The target is a MaoC-like domain-containing protein from Chloroflexota, possibly a single domain of a longer chain. Its binding site was mostly helical, with a short stretch of loop, and combined hydrophobic side chains with several charged ones.

Target sequence: MKNLQVGDDLVPIKKLITMQQILMYADASGDYNPIHIDREFAKNSQFGRNIGHGMMVAATISELMVENFAEAWYKTGRMKMRFKSPVYPEDEIQTSGSIKKSEQIGAKTKITCSVQIIRQDGDTIISGETSVTFKSP

Starting nanobody sequence: QVQLQESGGGLVQAGGSLRLSCAASGISLSRNVLAWYRQTPGKQRERIAIILPDGETYYVDSVKGRFTISRDDAKNTMYLQMNSLIPEDTAVYYCNLIRTINDKNYHFWGRGTQVTVSS

Predicted starting complex, target first:
Amino acid sequence: MKNLQVGDDLVPIKKLITMQQILMYADASGDYNPIHIDREFAKNSQFGRNIGHGMMVAATISELMVENFAEAWYKTGRMKMRFKSPVYPEDEIQTSGSIKKSEQIGAKTKITCSVQIIRQDGDTIISGETSVTFKSP
Amino acid sequence: QVQLQESGGGLVQAGGSLRLSCAASGISLSRNVLAWYRQTPGKQRERIAIILPDGETYYVDSVKGRFTISRDDAKNTMYLQMNSLIPEDTAVYYCNLIRTINDKNYHFWGRGTQVTVSS
């Protein structure tokens, strides 16, 4: 884990979203809604094609925070997020963030991050904010 | 009443082939998600092959290239062609149909058929 200062970028995560991953998430969550898995149904939807599960991609924000803050994320992590646009099969996404604020709260330091998930065409899938709290050195 | 009935299981030598069938009654296979699962004692049931309503198929890596899921709408039956069988393929095989109604998913299962691959 690096020493991070306000304005520093977190180490990002890149993923290729595949139909196999969408099916694996459907298995794990029990969510086989046809918008995710039935291309003909999805063709007639507002999206025009099937979409990945929003929570499947949102989990990469937790992954980002684990990679950058490890145990502090497990113990104290908080996030809020907005879903802005769908993810499609074969999209390449990047989950990234930066240190927005560092606050001293008693004997502890609270780090707030701005985070986002962006697909290859530049559209934002999710934007959000995370925080972790740990003992001040 | 929706019923799924597997057939075609049995004992086969390693390197051999089997074709499993799953006949459906009380529901059309058309427009539903269909899958084959397998389970060995002491392990969780594993989805090994799936065919989507548009006909696209997906497989787990351990069976990819050896197993083929298909369906025959005229017979309301789906199949699993299993080639180049290995002892690790020994399991009870289940067919599965997933129907979505009002954003709820309903799984229908067959009773299972035993496949045993001897070395």

Numbering is sequential along each chain and follows no antibody scheme. All structures and binding effects described here came from computation, not experiment.

At the start, the nanobody's CDR2 lay against target M19, Q20, L23, D38 and R39, while CDR1 reached I37, D38 and E40. CDR3 met the target around Y32, N33 and P34, and framework R47 paired with target D27. Each trial made one substitution in the parent sequence, the best design up to that point.

## Trial 1: position 33

V33→I, in CDR1, gave a better predicted binder. Valine had packed against target I37, and isoleucine kept the same partner. It is also branched and hydrophobic but one carbon larger, so it probably filled the space beside I37 more completely. I33 entered the parent sequence.

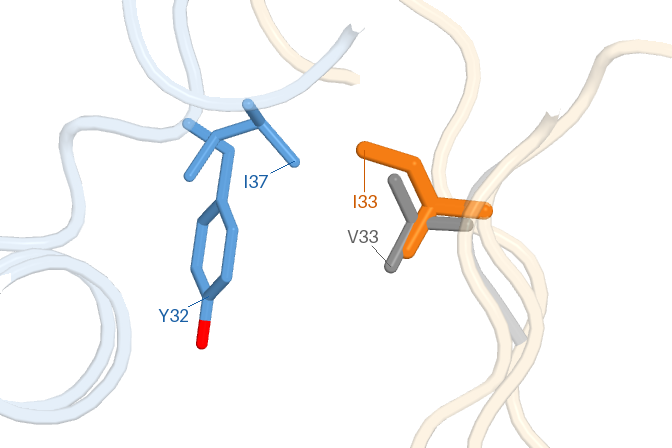
V33→I beside target Y32 and I37, with the old side chain in gray, the new one in orange and target residues in blue. The close-ups each come from a single predicted structure, whose polar contacts are dashed; the text follows the consensus of the predictions, so the two can differ.

## Trial 2: position 53

P53→N, in CDR2, was computed to be favorable. Proline had only rested against target D38, whereas asparagine hydrogen-bonded to D38 and to the backbone of target R39. Its amide supplied donors that proline lacks, a likely source of the gain.

Other contacts shifted too. Binder I33 and L52 gained packing against target D38 and R39 respectively, and T100 gained a hydrogen bond to D38. Binder R31 lost its salt bridge to D38, I98 its packing on target Y32, and D103 its hydrogen bond to target N33. N53 was carried forward.

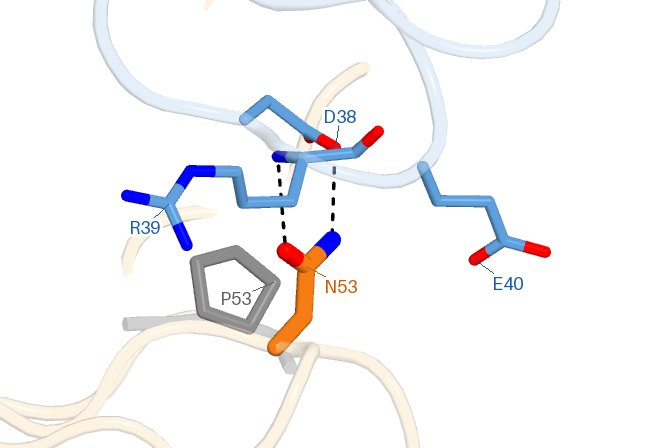
P53→N with target D38, R39 and E40.

## Trial 3: position 107

H107→I, in CDR3, left predicted affinity about the same. Histidine had packed against target Y32, while isoleucine found no lasting partner. That ring contact apparently contributed little, and the parent sequence kept H107.

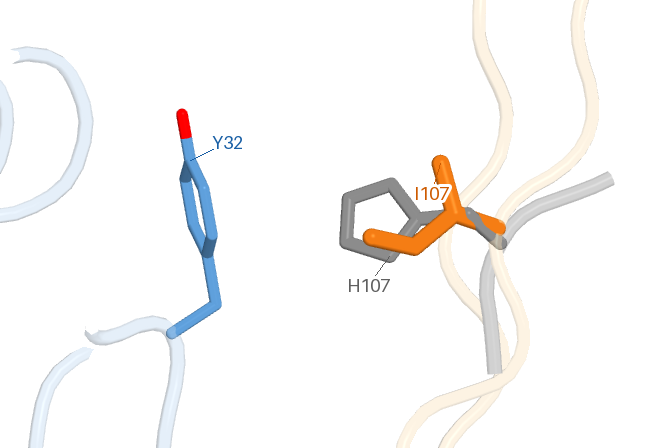
H107→I near target Y32.

## Trial 4: position 31

With R31→L, in CDR1, predicted affinity was lower. Arginine had formed a salt bridge with target E40, and the shorter, uncharged leucine made no consistent contact with the target. New packing between binder N53 and target R39 evidently did not make up for the missing charge pair. R31 stayed.

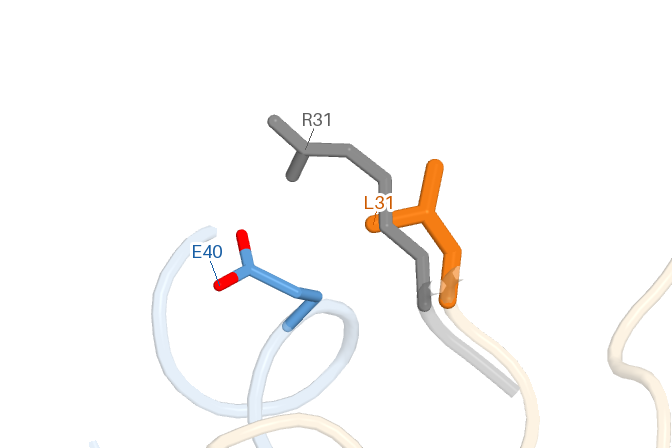
R31→L near target E40.

## Trial 5: position 100

T100→V, in CDR3, was predicted to be harmless, though no improvement. Threonine had packed on target P34 and hydrogen-bonded to D38. Valine, with a methyl in place of the hydroxyl, packed against target P34, D38 and F41. The extra packing may have offset the lost hydrogen bond. T100 was retained.

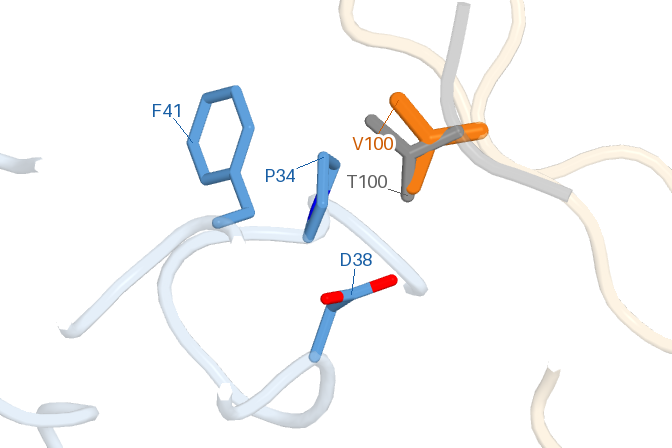
T100→V among target P34, D38 and F41.

## Trial 6: position 58

Y58→H, in CDR2, was computed to be roughly neutral. Both rings lay against target M19 and L23, suggesting that a smaller flat side chain could cover this hydrophobic patch adequately without the tyrosine hydroxyl. The parent sequence was unchanged.

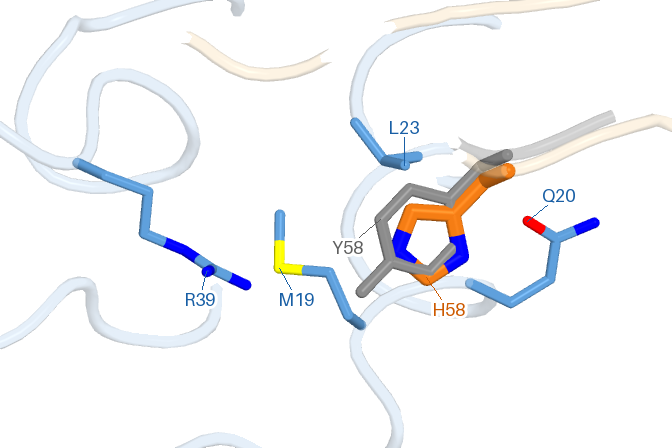
Y58→H with target M19, Q20, L23 and R39.

## Trial 7: position 52

L52→Y, in CDR2, produced a much poorer predicted binder. Leucine had packed against target M19 and R39. With tyrosine, the complex could not be modelled reliably, so there were no new contacts to interpret. A long, rigid ring may not have fitted the space that leucine occupied. L52 was kept.

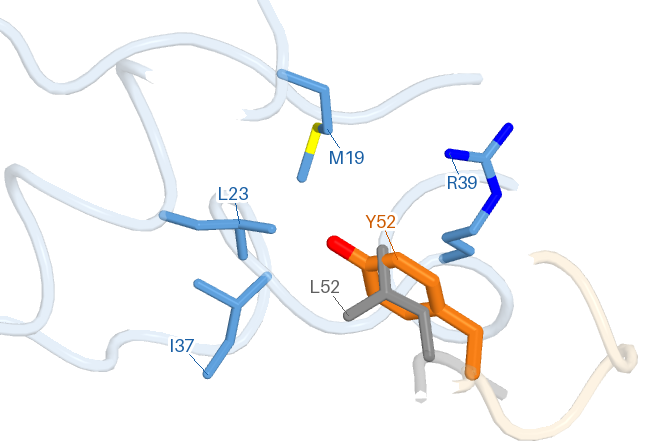
L52→Y with target M19, L23, I37 and R39.

## Trial 8: position 54

D54→Q, in CDR2, was computed to be unfavorable. Aspartate had both packed against target R39 and formed a salt bridge with it. Glutamine preserved only the packing, which suggested that the negative charge mattered. The parent sequence retained D54.

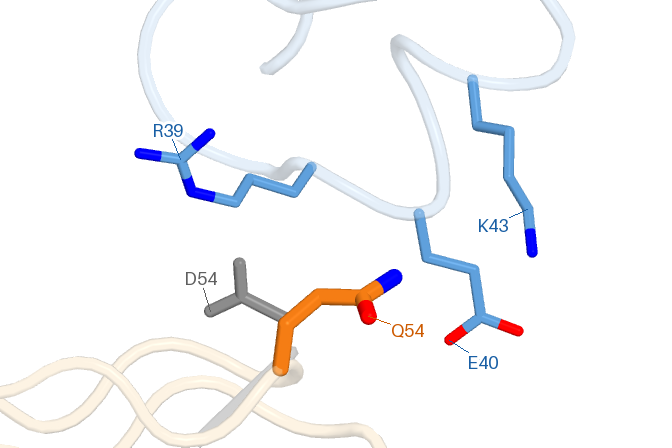
D54→Q near target R39, E40 and K43.

## Trial 9: position 53

Predicted affinity was far lower with N53→Y. Asparagine had hydrogen-bonded to target D38 and the R39 backbone, while the tyrosine variant had no dependable placement on the target. Proline had been accommodated here without those bonds, so the bulk of the ring was probably part of the problem. N53 remained.

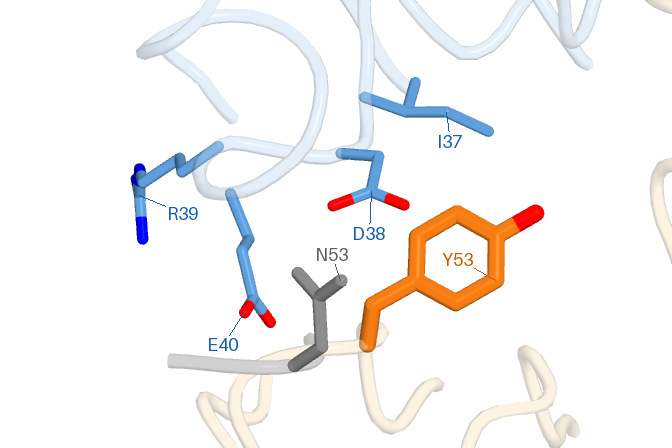
N53→Y with target I37, D38, R39 and E40.

## Trial 10: position 104

K104→E, in CDR3, made no appreciable difference to predicted affinity. Lysine and glutamate each only grazed target P34, although the variant gained a hydrogen bond from binder Y37 to target Y32. Tolerance of a charge reversal suggested that this side chain lay at the edge of the interface. The substitution was not adopted.

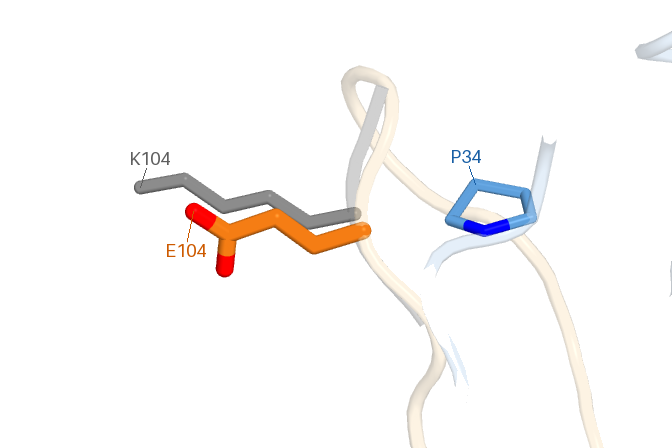
K104→E near target P34.

## Trial 11: position 52

L52→T was predicted to be very harmful. In place of leucine's packing on target M19 and R39, threonine left the binding arrangement uncertain. Being shorter and more polar, it may have left that space poorly filled. Together with the tyrosine result, this pointed to a need for a hydrophobic side chain of about leucine's size and shape. L52 stayed.

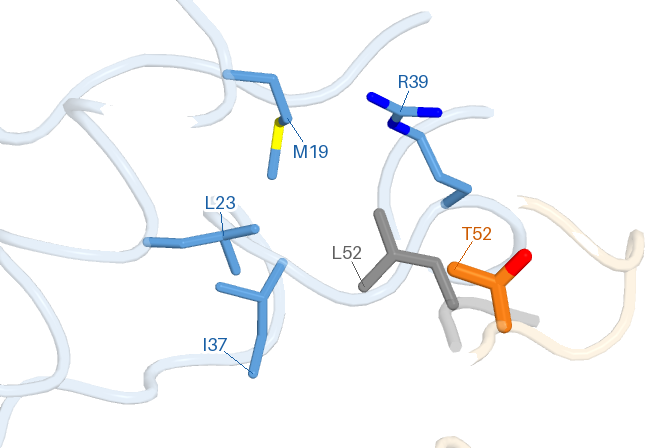
L52→T, with the variant laid onto the earlier design's pose, beside target M19, L23, I37 and R39.

## Trial 12: position 56

E56→T, in CDR2, made a poorer predicted binder. Glutamate had formed a salt bridge with target R39, which the short, neutral threonine scarcely reached. Binder Y58 gained a hydrogen bond to R39, but this seemed an inadequate replacement. As at position 54, the arginine appeared to favor an acidic partner, and E56 was kept.

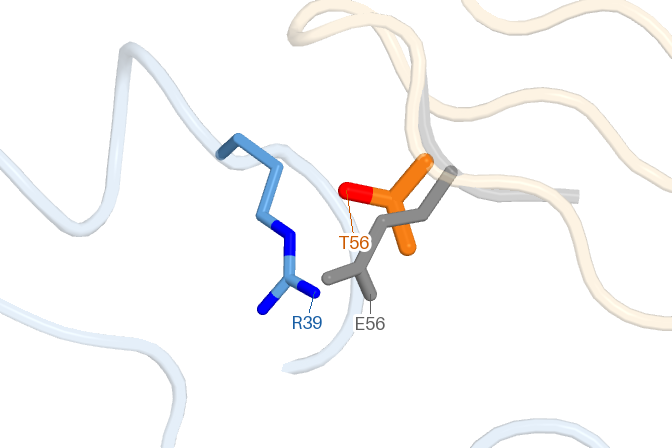
E56→T beside target R39.

## Trial 13: position 53

N53→Q was computed to be unfavorable. Glutamine still hydrogen-bonded to target D38 and now packed against E40, but it lost the bond to the R39 backbone. Binder D54 also stopped packing on R39. The extra methylene probably carried the amide too far to serve both of asparagine's partners. The parent sequence kept N53.

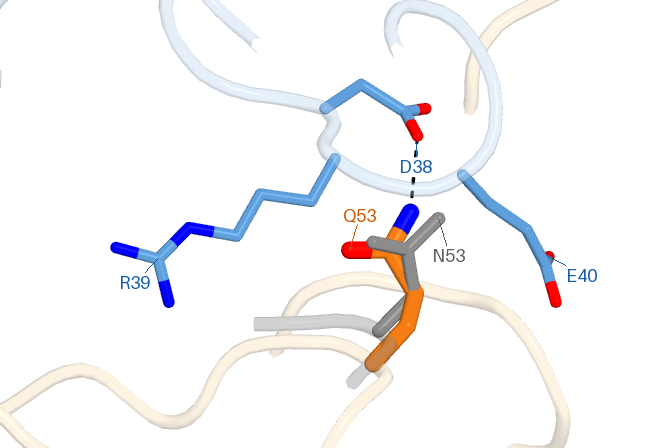
N53→Q with target D38, R39 and E40.

## Trial 14: position 54

With D54→P, predicted affinity was much lower. Aspartate's salt bridge and packing with target R39 gave way to a marginal touch. Binder L52 also lost its packing on R39, N53 its bond to the R39 backbone, and T100 its bond to target D38. Glutamine had removed the charge at less cost, so proline's constrained backbone probably distorted CDR2 as well. D54 remained.

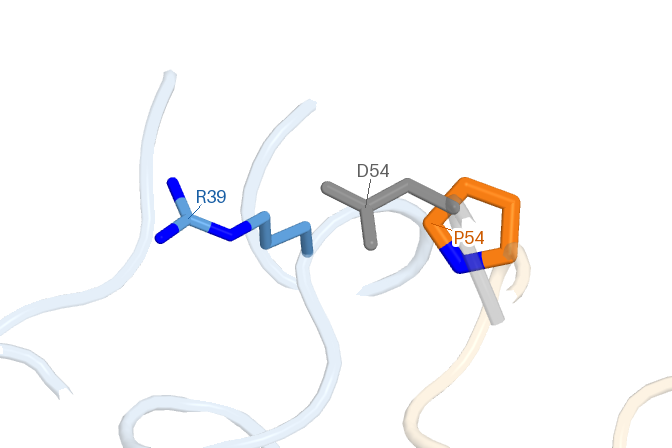
D54→P beside target R39.

## Trial 15: position 33

I33→N was computed to be strongly unfavorable. Isoleucine had packed against target I37 and D38, and no trustworthy model of the complex emerged with asparagine. Since both valine and isoleucine had been accommodated, a polar amide was probably a poor match for the hydrocarbon surface of I37. I33 was retained.

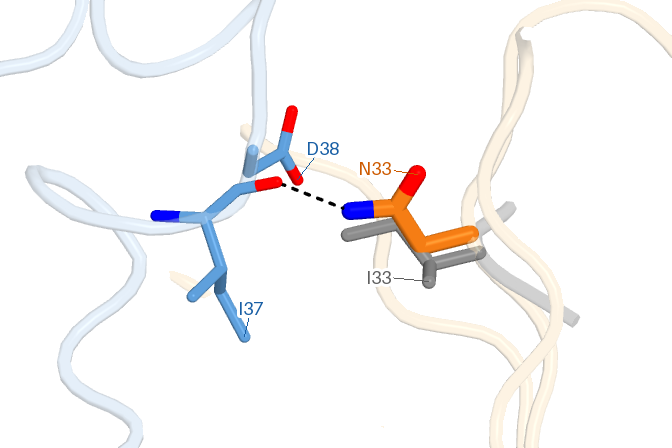
I33→N near target I37 and D38.

## Trial 16: position 105

N105→S, in CDR3, was predicted to be helpful. Asparagine had hydrogen-bonded to the backbone of target Y32 and packed against Y32 and P34. Serine kept the interactions with Y32 but gave up P34. Meanwhile, binder Y37 gained a hydrogen bond to Y32, and binder I98 gained packing on target Y32 and I37.

The smaller side chain may have let its neighbors settle closer. The Y37 bond had also appeared with K104→E without benefit, so it was unlikely to be the whole explanation. S105 entered the parent sequence.

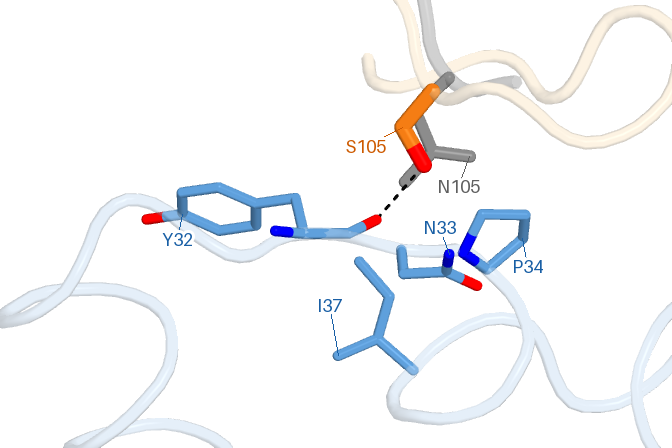
N105→S with target Y32, N33, P34 and I37.

## The resulting design

The best design carried V33→I, P53→N and N105→S. It was a far better predicted binder than the starting nanobody, and its interface was modelled with confidence.

Final nanobody sequence: QVQLQESGGGLVQAGGSLRLSCAASGISLSRNILAWYRQTPGKQRERIAIILNDGETYYVDSVKGRFTISRDDAKNTMYLQMNSLIPEDTAVYYCNLIRTINDKSYHFWGRGTQVTVSS

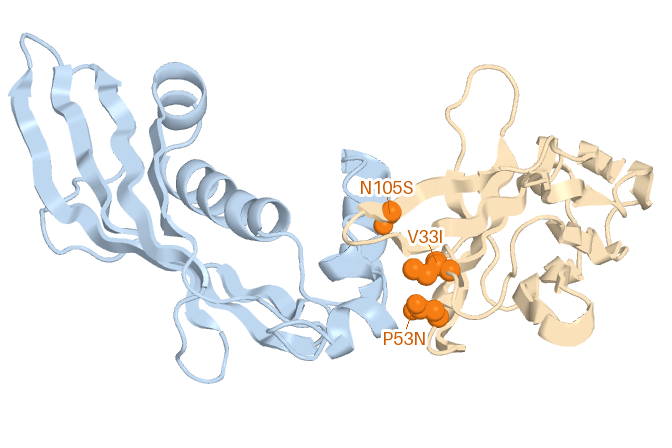
The whole final complex, with the target in pale blue, the binder in pale orange and the side chains that differ from the start as orange spheres.

## What this target wants

The predictions favored charge complementarity and a close fit around target I37 to E40. That meant acidic side chains at binder positions 54 and 56 for target R39, and arginine at 31 for target E40. Asparagine at binder 53 had the length to engage both D38 and the R39 backbone. Hydrophobic packing came from isoleucine at 33 against target I37, and leucine at 52 against M19 and R39. In CDR3, a small polar serine was preferred at 105, bonding to the backbone of target Y32.

Binder positions 58, 100, 104 and 107 each tolerated the one alternative tried. The contacts of binder R47 with target D27, I50 with L23 and the Y59 backbone with Q20 were present in both the starting and final models, but were never tested by substitution.

The predictions argued against removing the charges at binder 31, 54 or 56, or lengthening the amide at 53. They weighed most heavily against a bulky aromatic at 52 or 53, a small polar side chain at 33 or 52, and proline at 54.